Student: What is the target, and where does the binder sit on it?

Tutor: It is an antitoxin from Cupriavidus, possibly just one domain of the protein. The site spans a helical surface and the strands and loop beside it, and the miniprotein binder meets it with its second and third helices.

Student: Here is the target sequence: MRIIDIKDAKKHLSRLVEEAANGDPFIIAKAGVPLVKVVAFTASAQPAKRRLGFMIPPTATPGPDKSAE

And here is the starting binder: SEEREIRRLIRELEREIERLERAAARQRSSRIRRETNNAIREMKRILREQKRAFRSGSESLTRIINIISVLIQLAIIMIMDLQ

Predicted structure:
Amino acid sequence: MRIIDIKDAKKHLSRLVEEAANGDPFIIAKAGVPLVKVVAFTASAQPAKRRLGFMIPPTATPGPDKSAE
Amino acid sequence: SEEREIRRLIRELEREIERLERAAARQRSSRIRRETNNAIREMKRILREQKRAFRSGSESLTRIINIISVLIQLAIIMIMDLQ
């Protein structure tokens, strides 16, 4: 996984957006210190109605209509 | 629907860009202001391209969502960096 300084992210924004959109996440750092991980929506921001049930043992039965808030 | 999600994400990105513009304008360093404004200009260009792709159906809706969500994340990170 690539680590990119935030200053470089500003310079290469189009390329980073395309790479992340294609499923290649990256970490943004400042002065060599990692700060955040950037992932594509389908990997993180799609509140996986099925993903929550998939990642949790079967004892947490996913409701058919369960949504966050 | 993915289409409603895209419209919501576009509105969110527009709001974050405005916040980033305000944060950039508050910076005392002209270099940091210039670098941030250049990034904002690029974000706006990419957003316009995605709006066109959305209207024309020339791009998958999943890819449009991914691009806009990444832009939102980058805008938020840049705002936090400028605080």
């Amino acid at each position: 996984m690539r680590i990119i300084d935030i200053k470089d992210a500003k310079k290469h924004l189009s390329r980073l957006v395309e790479e992340a959109a294609n499923g290649d996440p990256f970490i943004i750092a400042k002065a060599g210190v990692p700060l955040v991980k950037v992932v594509a929506f389908t990997a993180s921001a799609q509140p996986a109605k099925r993903r929550l049930g998939f990642m949790i043992p079967p004892t947490a039965t996913p409701g058919p209509d369960k949504s966050a808030e | 629907s993915e289409e409603r999600e895209i419209r919501r994400l576009i509105r969110e990105l527009e709001r974050e860009i405005e916040r980033l513009e305000r944060a950039a304008a508050r910076q005392r360093s002209s270099r940091i202001r210039r670098e941030t404004n250049n990034a904002i200009r690029e974000m706006k260009r990419i957003l316009r391209e995605q709006k066109r792709a959305f209207r024309s159906g020339s791009e998958s809706l999943t890819r449009i969502i991914n691009i806009i969500s990444v832009l939102i994340q980058l805008a938020i990170i840049m705002i936090m960096d400028l605080q």

How are changes to it judged?

Tutor: Each is compared with the working design, the best so far. Every structure and every verdict on binding comes from computation, with nothing measured.

Student: What does Ile67Ala do in the binder's third helix?

Tutor: It is predicted to be tolerated. Ile67 rests against the target's Val17 and Ala21, while alanine only grazes them, so that packing seems dispensable. With nothing gained, the working design stays as it is.

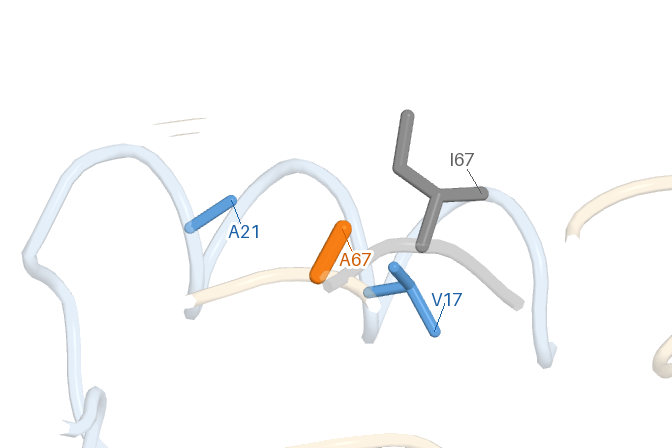
Ile67Ala beside the target's Val17 and Ala21, with the old side chain gray, the new one orange and target residues blue. Dashes in these pictures mark polar contacts in a single prediction; a bond that most other predictions lack is treated as absent in the text.

Student: And Arg31Glu together with Val70Ala?

Tutor: The pair is predicted to be neutral and is not kept. Arg31, in the second helix, only brushes the target's Lys7, and glutamate finds no steady partner. Val70, in the third, nestles among the target's Val17, Ala20 and Val38, whereas alanine just reaches Ala20. The binder's Gln73 also loses its hydrogen bond to the target's Val39 backbone, while its Ile77 picks up the target's Ile6. Gains and losses may offset each other.

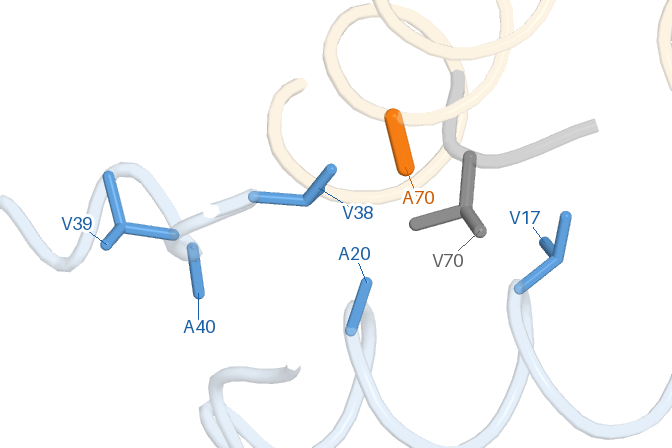
Val70Ala with the target's Val17, Ala20 and Val38.

Student: What about Glu35Leu in the second helix?

Tutor: Predicted binding is stronger, and this becomes the working design. Glutamate hardly touches the target's Lys7 and Lys10. Leucine lies against both, and Lys11 too, as the binder shifts its pose. Lysines might seem to call for an acid, but each has a hydrocarbon stem below its charged tip, and leucine probably benefits from covering those stems.

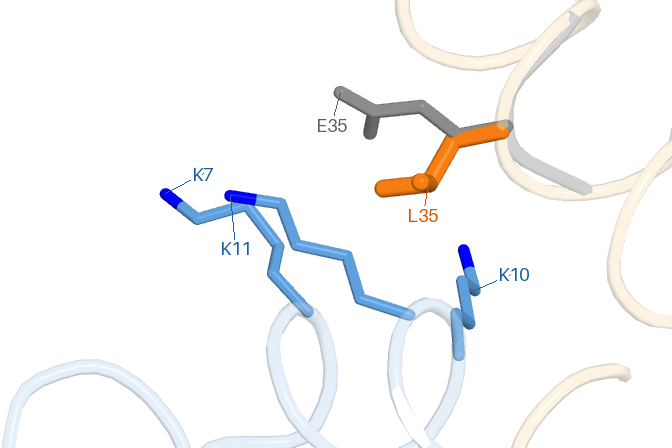
Glu35Leu with the target's Lys7, Lys10 and Lys11, the old binder overlaid on the new pose.

Student: How do Ile6Val and Glu49Arg fare together?

Tutor: Predicted binding is about the same, so neither is adopted. The binder's position 6, in the first helix, and position 49, in the second, have no lasting contact with the target before or after. That is probably why even a charge reversal passes unnoticed.

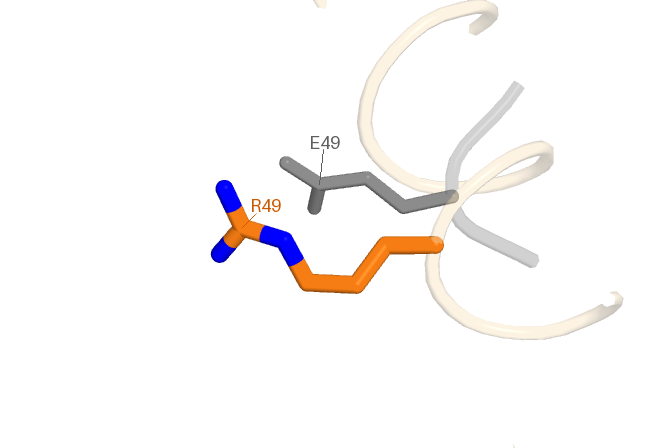
Glu49Arg, with no target residue near enough to be drawn.

Student: What happens with Asp81Tyr, near the end of the third helix?

Tutor: It brings a large predicted loss and is dropped. Asp81 sits against the target's Ile6 and Lys30 and forms a salt bridge with that lysine. Tyrosine gives these up and leans on the target's Leu35. Farther off, the binder's own Leu35 loses the target's Lys7 and Lys10, and its Leu74 loses the target's Leu13. The ring seems to cost both a charge pair and the fit elsewhere.

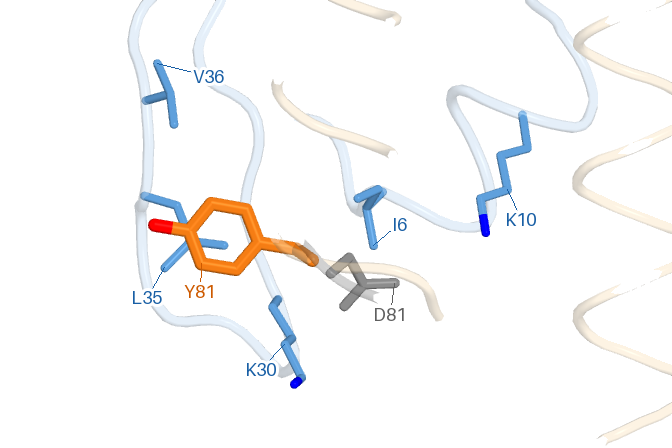
Asp81Tyr with the target's Ile6, Lys30 and Leu35.

Student: What if the binder takes Leu35Gln?

Tutor: That is predicted to be damaging, so leucine stays. Of the target's three lysines that leucine covers, glutamine only skims Lys10. Like the original glutamate it has a polar end, which supports the idea that a nonpolar side chain suits this spot.

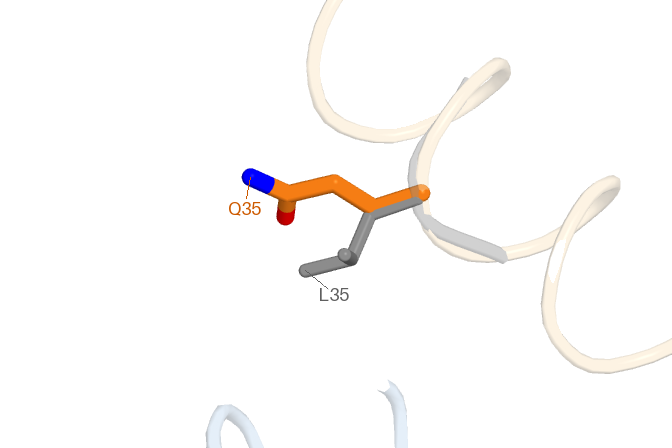
Leu35Gln, with the old binder overlaid on the new pose and no target residue close enough to show.

Student: And Leu71Val with Leu74Asn, both in the third helix?

Tutor: Together they are predicted to be strongly deleterious, and both are discarded. In the working design, Leu71 touches the target's Val17, and Leu74 fits against its Leu13 and Phe26. The variant has no reliable placement, so its contacts cannot be read. Less hydrocarbon against this greasy patch is a plausible cause, but the blame cannot be divided between the changes.

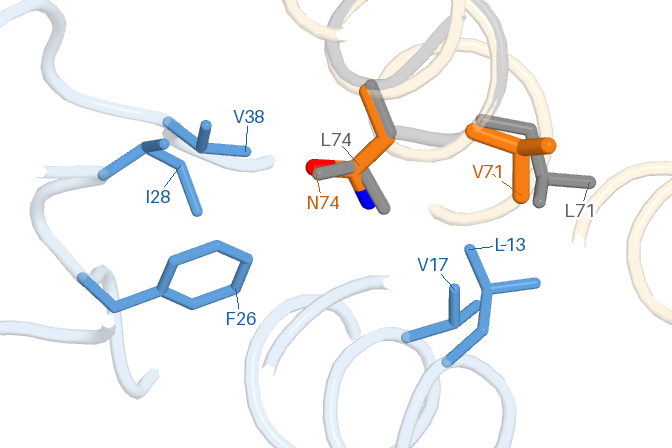
Leu71Val and Leu74Asn overlaid on the earlier pose, with the target's Leu13, Val17 and Phe26.

Student: What does Leu74His do alone?

Tutor: Predicted binding is far weaker, again without a trustworthy pose, and Leu74 is retained. This time one position is responsible. Histidine's flat, polar ring is probably a poor substitute for leucine against the target's Leu13 and Phe26, where it would be buried with little to hydrogen-bond to.

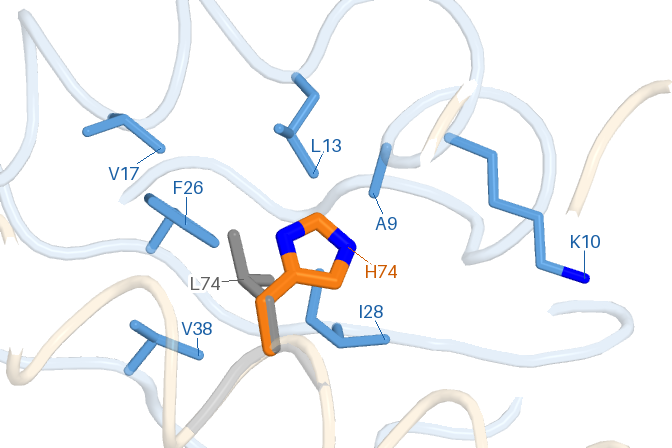
Leu74His overlaid on the earlier pose, with the target's Leu13 and Phe26.

Student: How about Ile65Val with Val70Met?

Tutor: This design is predicted to be tolerated, but it does not replace the working one. Either residue at binder position 65 contacts the target's Phe41. Met70 keeps the target's Ala20 and Val38 and trades Val17 for Ala21. The pose moves, taking the binder's Asn66 off Ala21 and its Leu71 off Val17. There seems to be room for a longer nonpolar side chain, with no net benefit in this pairing.

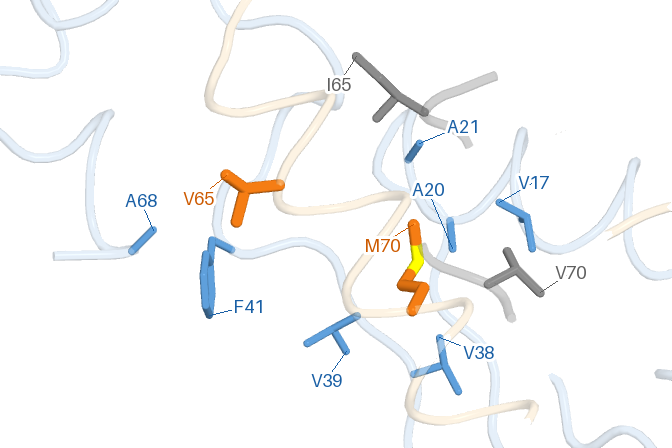
Val70Met and Ile65Val with the target's Val17, Ala20, Ala21, Val38 and Phe41.

Student: And Val70Asn?

Tutor: A large predicted loss rules it out. The model cannot place this binder with confidence. Designs with alanine or methionine here hold their ground, and asparagine is close to valine in size, so polarity is the likelier problem. Its amide would have to shed water to sit among the target's Val17, Ala20 and Val38.

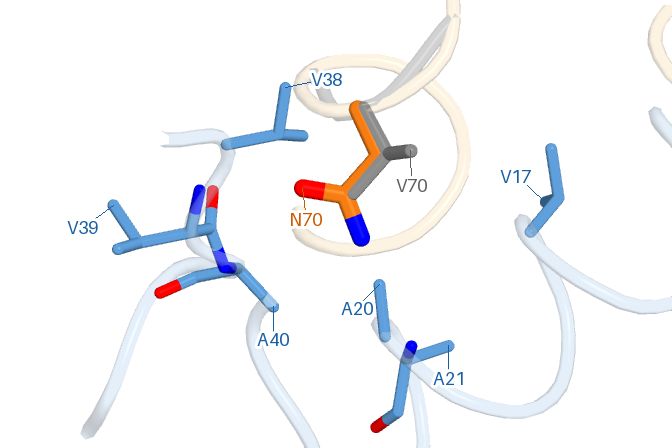
Val70Asn overlaid on the earlier pose, with the target's Val17, Ala20 and Val38.

Student: What comes of Asp81Met?

Tutor: It is predicted to be deleterious, and aspartate stays. Methionine touches more of the target, packing against Ile6, Ile28, Lys30 and Leu35, and its backbone hydrogen-bonds to Lys30. The binder's Ser69 also settles against the target's Phe41. But the salt bridge is gone, as it is with tyrosine, which suggests that the charge pair is worth more than the added packing.

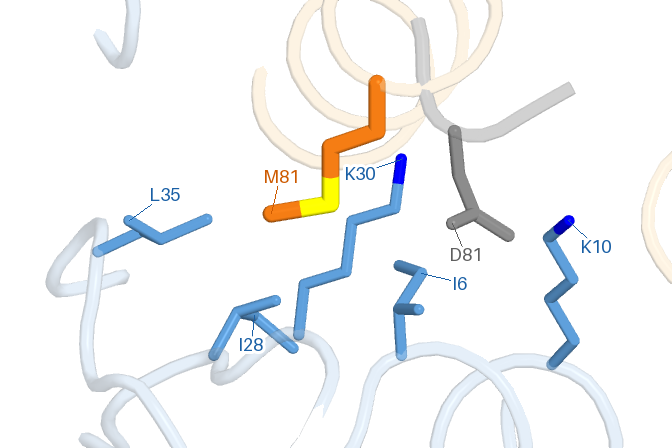
Asp81Met with the target's Ile6, Ile28, Lys30 and Leu35.

Student: What about Glu42Asp together with Met78Phe?

Tutor: The result is a large predicted gain, and both enter the working design. Binder position 42, in the second helix, only grazes the target's Leu13 and Ser14 with either acid. In the third helix, Met78 rests on the target's Lys10, while phenylalanine spreads across Ile6, Ala9, Lys10 and Leu13. A broad ring suits that largely hydrocarbon surface and is the likelier source of the gain, though neither change is tested alone.

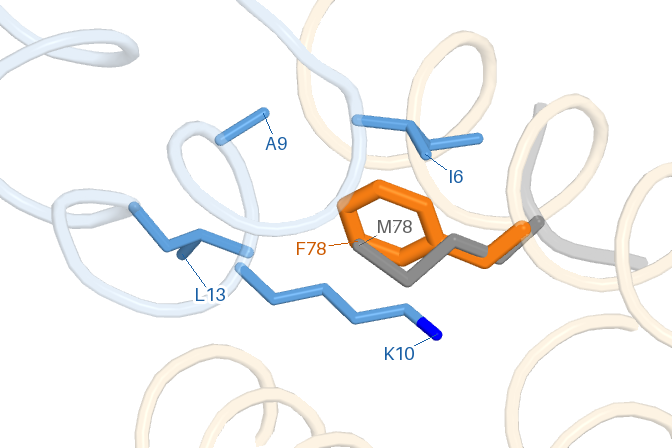
Met78Phe with the target's Ile6, Ala9, Lys10 and Leu13.

Student: How do Thr36Tyr and Ala39Tyr fare in the second helix?

Tutor: They are predicted to be severely damaging and are left out. Thr36 hydrogen-bonds to the target's Lys10, and Ala39 lies against it. Both tyrosines pack against that lysine and the hydrogen bond persists, but the pose shifts. The binder's Ile46 gains the target's Leu13, and its Asp81 gains a salt bridge to Lys10. However, its Leu74 and Phe78 lose Leu13, and its Leu35 loses Lys7. The rings may be crowding out better packing.

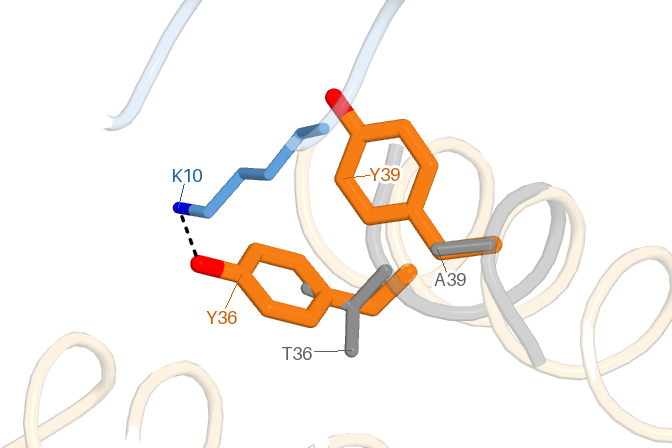
Thr36Tyr and Ala39Tyr around the target's Lys10, the old binder overlaid on the new pose.

Student: And Thr36Tyr by itself?

Tutor: Predicted binding is again far weaker, so threonine stays. This change suffices for a large loss, leaving the effect of Ala39Tyr unknown. Tyrosine still hydrogen-bonds to the target's Lys10 and adds packing, while the binder's Leu35 again loses the target's Lys7. Bulk may be the trouble, but the contacts do not fully explain so large a drop.

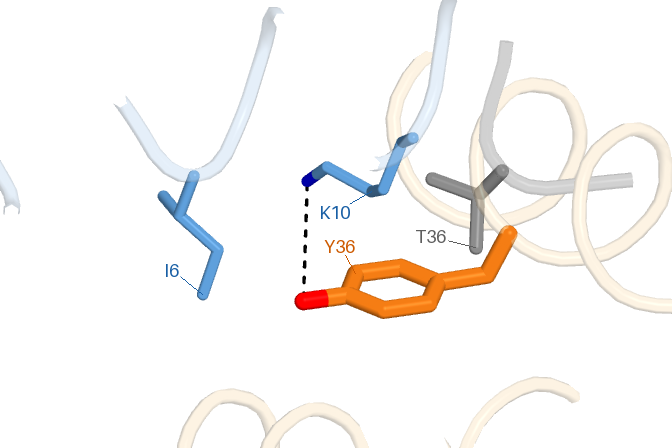
Thr36Tyr with the target's Ile6 and Lys10.

Student: What does Ile77Met do in the third helix?

Tutor: It gives a predicted loss and is not carried forward. Ile77 lies on the target's strand residues Ile28 and Val36. Methionine keeps both and reaches the target's Ile6 as well, so lost contact is not the explanation. Perhaps a long, flexible side chain is costly to hold in this space.

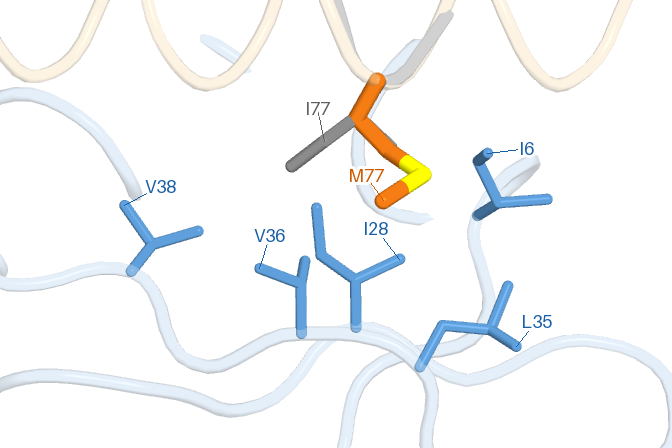
Ile77Met with the target's Ile6, Ile28 and Val36.

Student: And Leu35Met with Ser69Asp?

Tutor: The combination is predicted to be neutral, leaving the working design unchanged. Methionine holds only Lys7 of the target's three lysines, though it is still nonpolar. In the third helix, Ser69 brushes the target's Phe41, and aspartate only skirts Val39, Ala40 and Phe41. Both changes may be harmless, or one may mask the other.

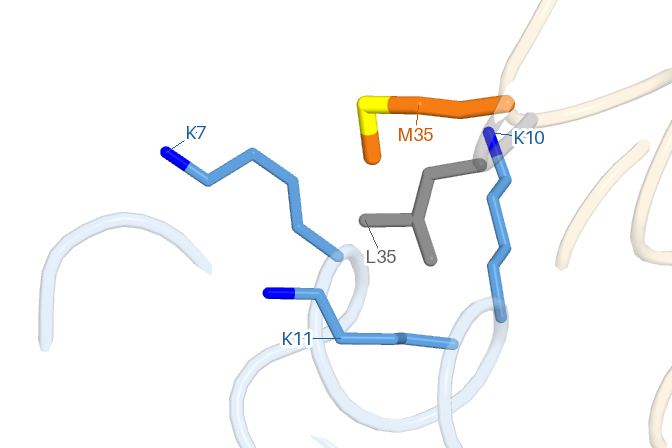
Leu35Met with the target's Lys7, Lys10 and Lys11.

Student: What happens with Ile77Val?

Tutor: It is predicted to be beneficial, and valine joins the working design. It keeps the target's Val36 and lets go of Ile28, so the contacts alone do not account for the gain. With methionine worse and valine better than isoleucine, a shorter side chain may let the helix seat more comfortably.

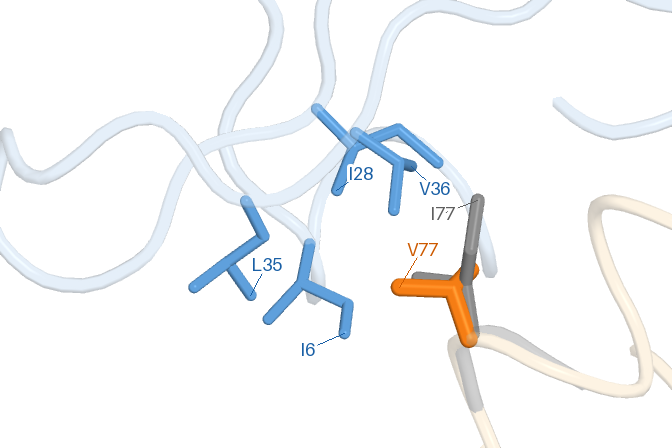
Ile77Val with the target's Ile28 and Val36, the old binder overlaid on the new pose.

Student: Which design is best overall?

Tutor: The one carrying Glu35Leu, Glu42Asp, Ile77Val and Met78Phe. Its predicted binding is far stronger than the starting binder's, and its interface is modelled with confidence.

Its sequence is: SEEREIRRLIRELEREIERLERAAARQRSSRIRRLTNNAIRDMKRILREQKRAFRSGSESLTRIINIISVLIQLAIVFIMDLQ

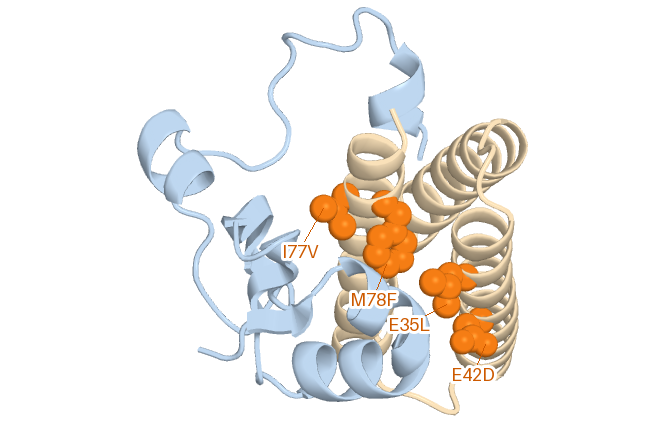
The whole final complex, with the target pale blue, the binder pale orange and the side chains that differ from the start as orange spheres.

Student: So what does this target want from a binder?

Tutor: The predictions favor a nonpolar face on the third helix: Val70 against the target's Val17, Ala20 and Val38, Leu74 against its Leu13 and Phe26, a compact Val77 on its Val36, and probably Phe78 across its Ile6, Ala9, Lys10 and Leu13. Beyond these, they favor Asp81 paired with the target's Lys30. On the second helix, they favor nonpolar Leu35 over the target's lysine stems and small Thr36 hydrogen-bonded to its Lys10. The binder's Arg63, Asn66 and Gln73 add polar links to the target's Glu18 and loop backbone, though no design changes them.

The predictions disfavor polar side chains at binder positions 35, 70 and 74, tyrosine at 36, methionine at 77, and giving up the acid at 81. Matching size and chemistry to each patch appears to matter more than simply touching more of the target.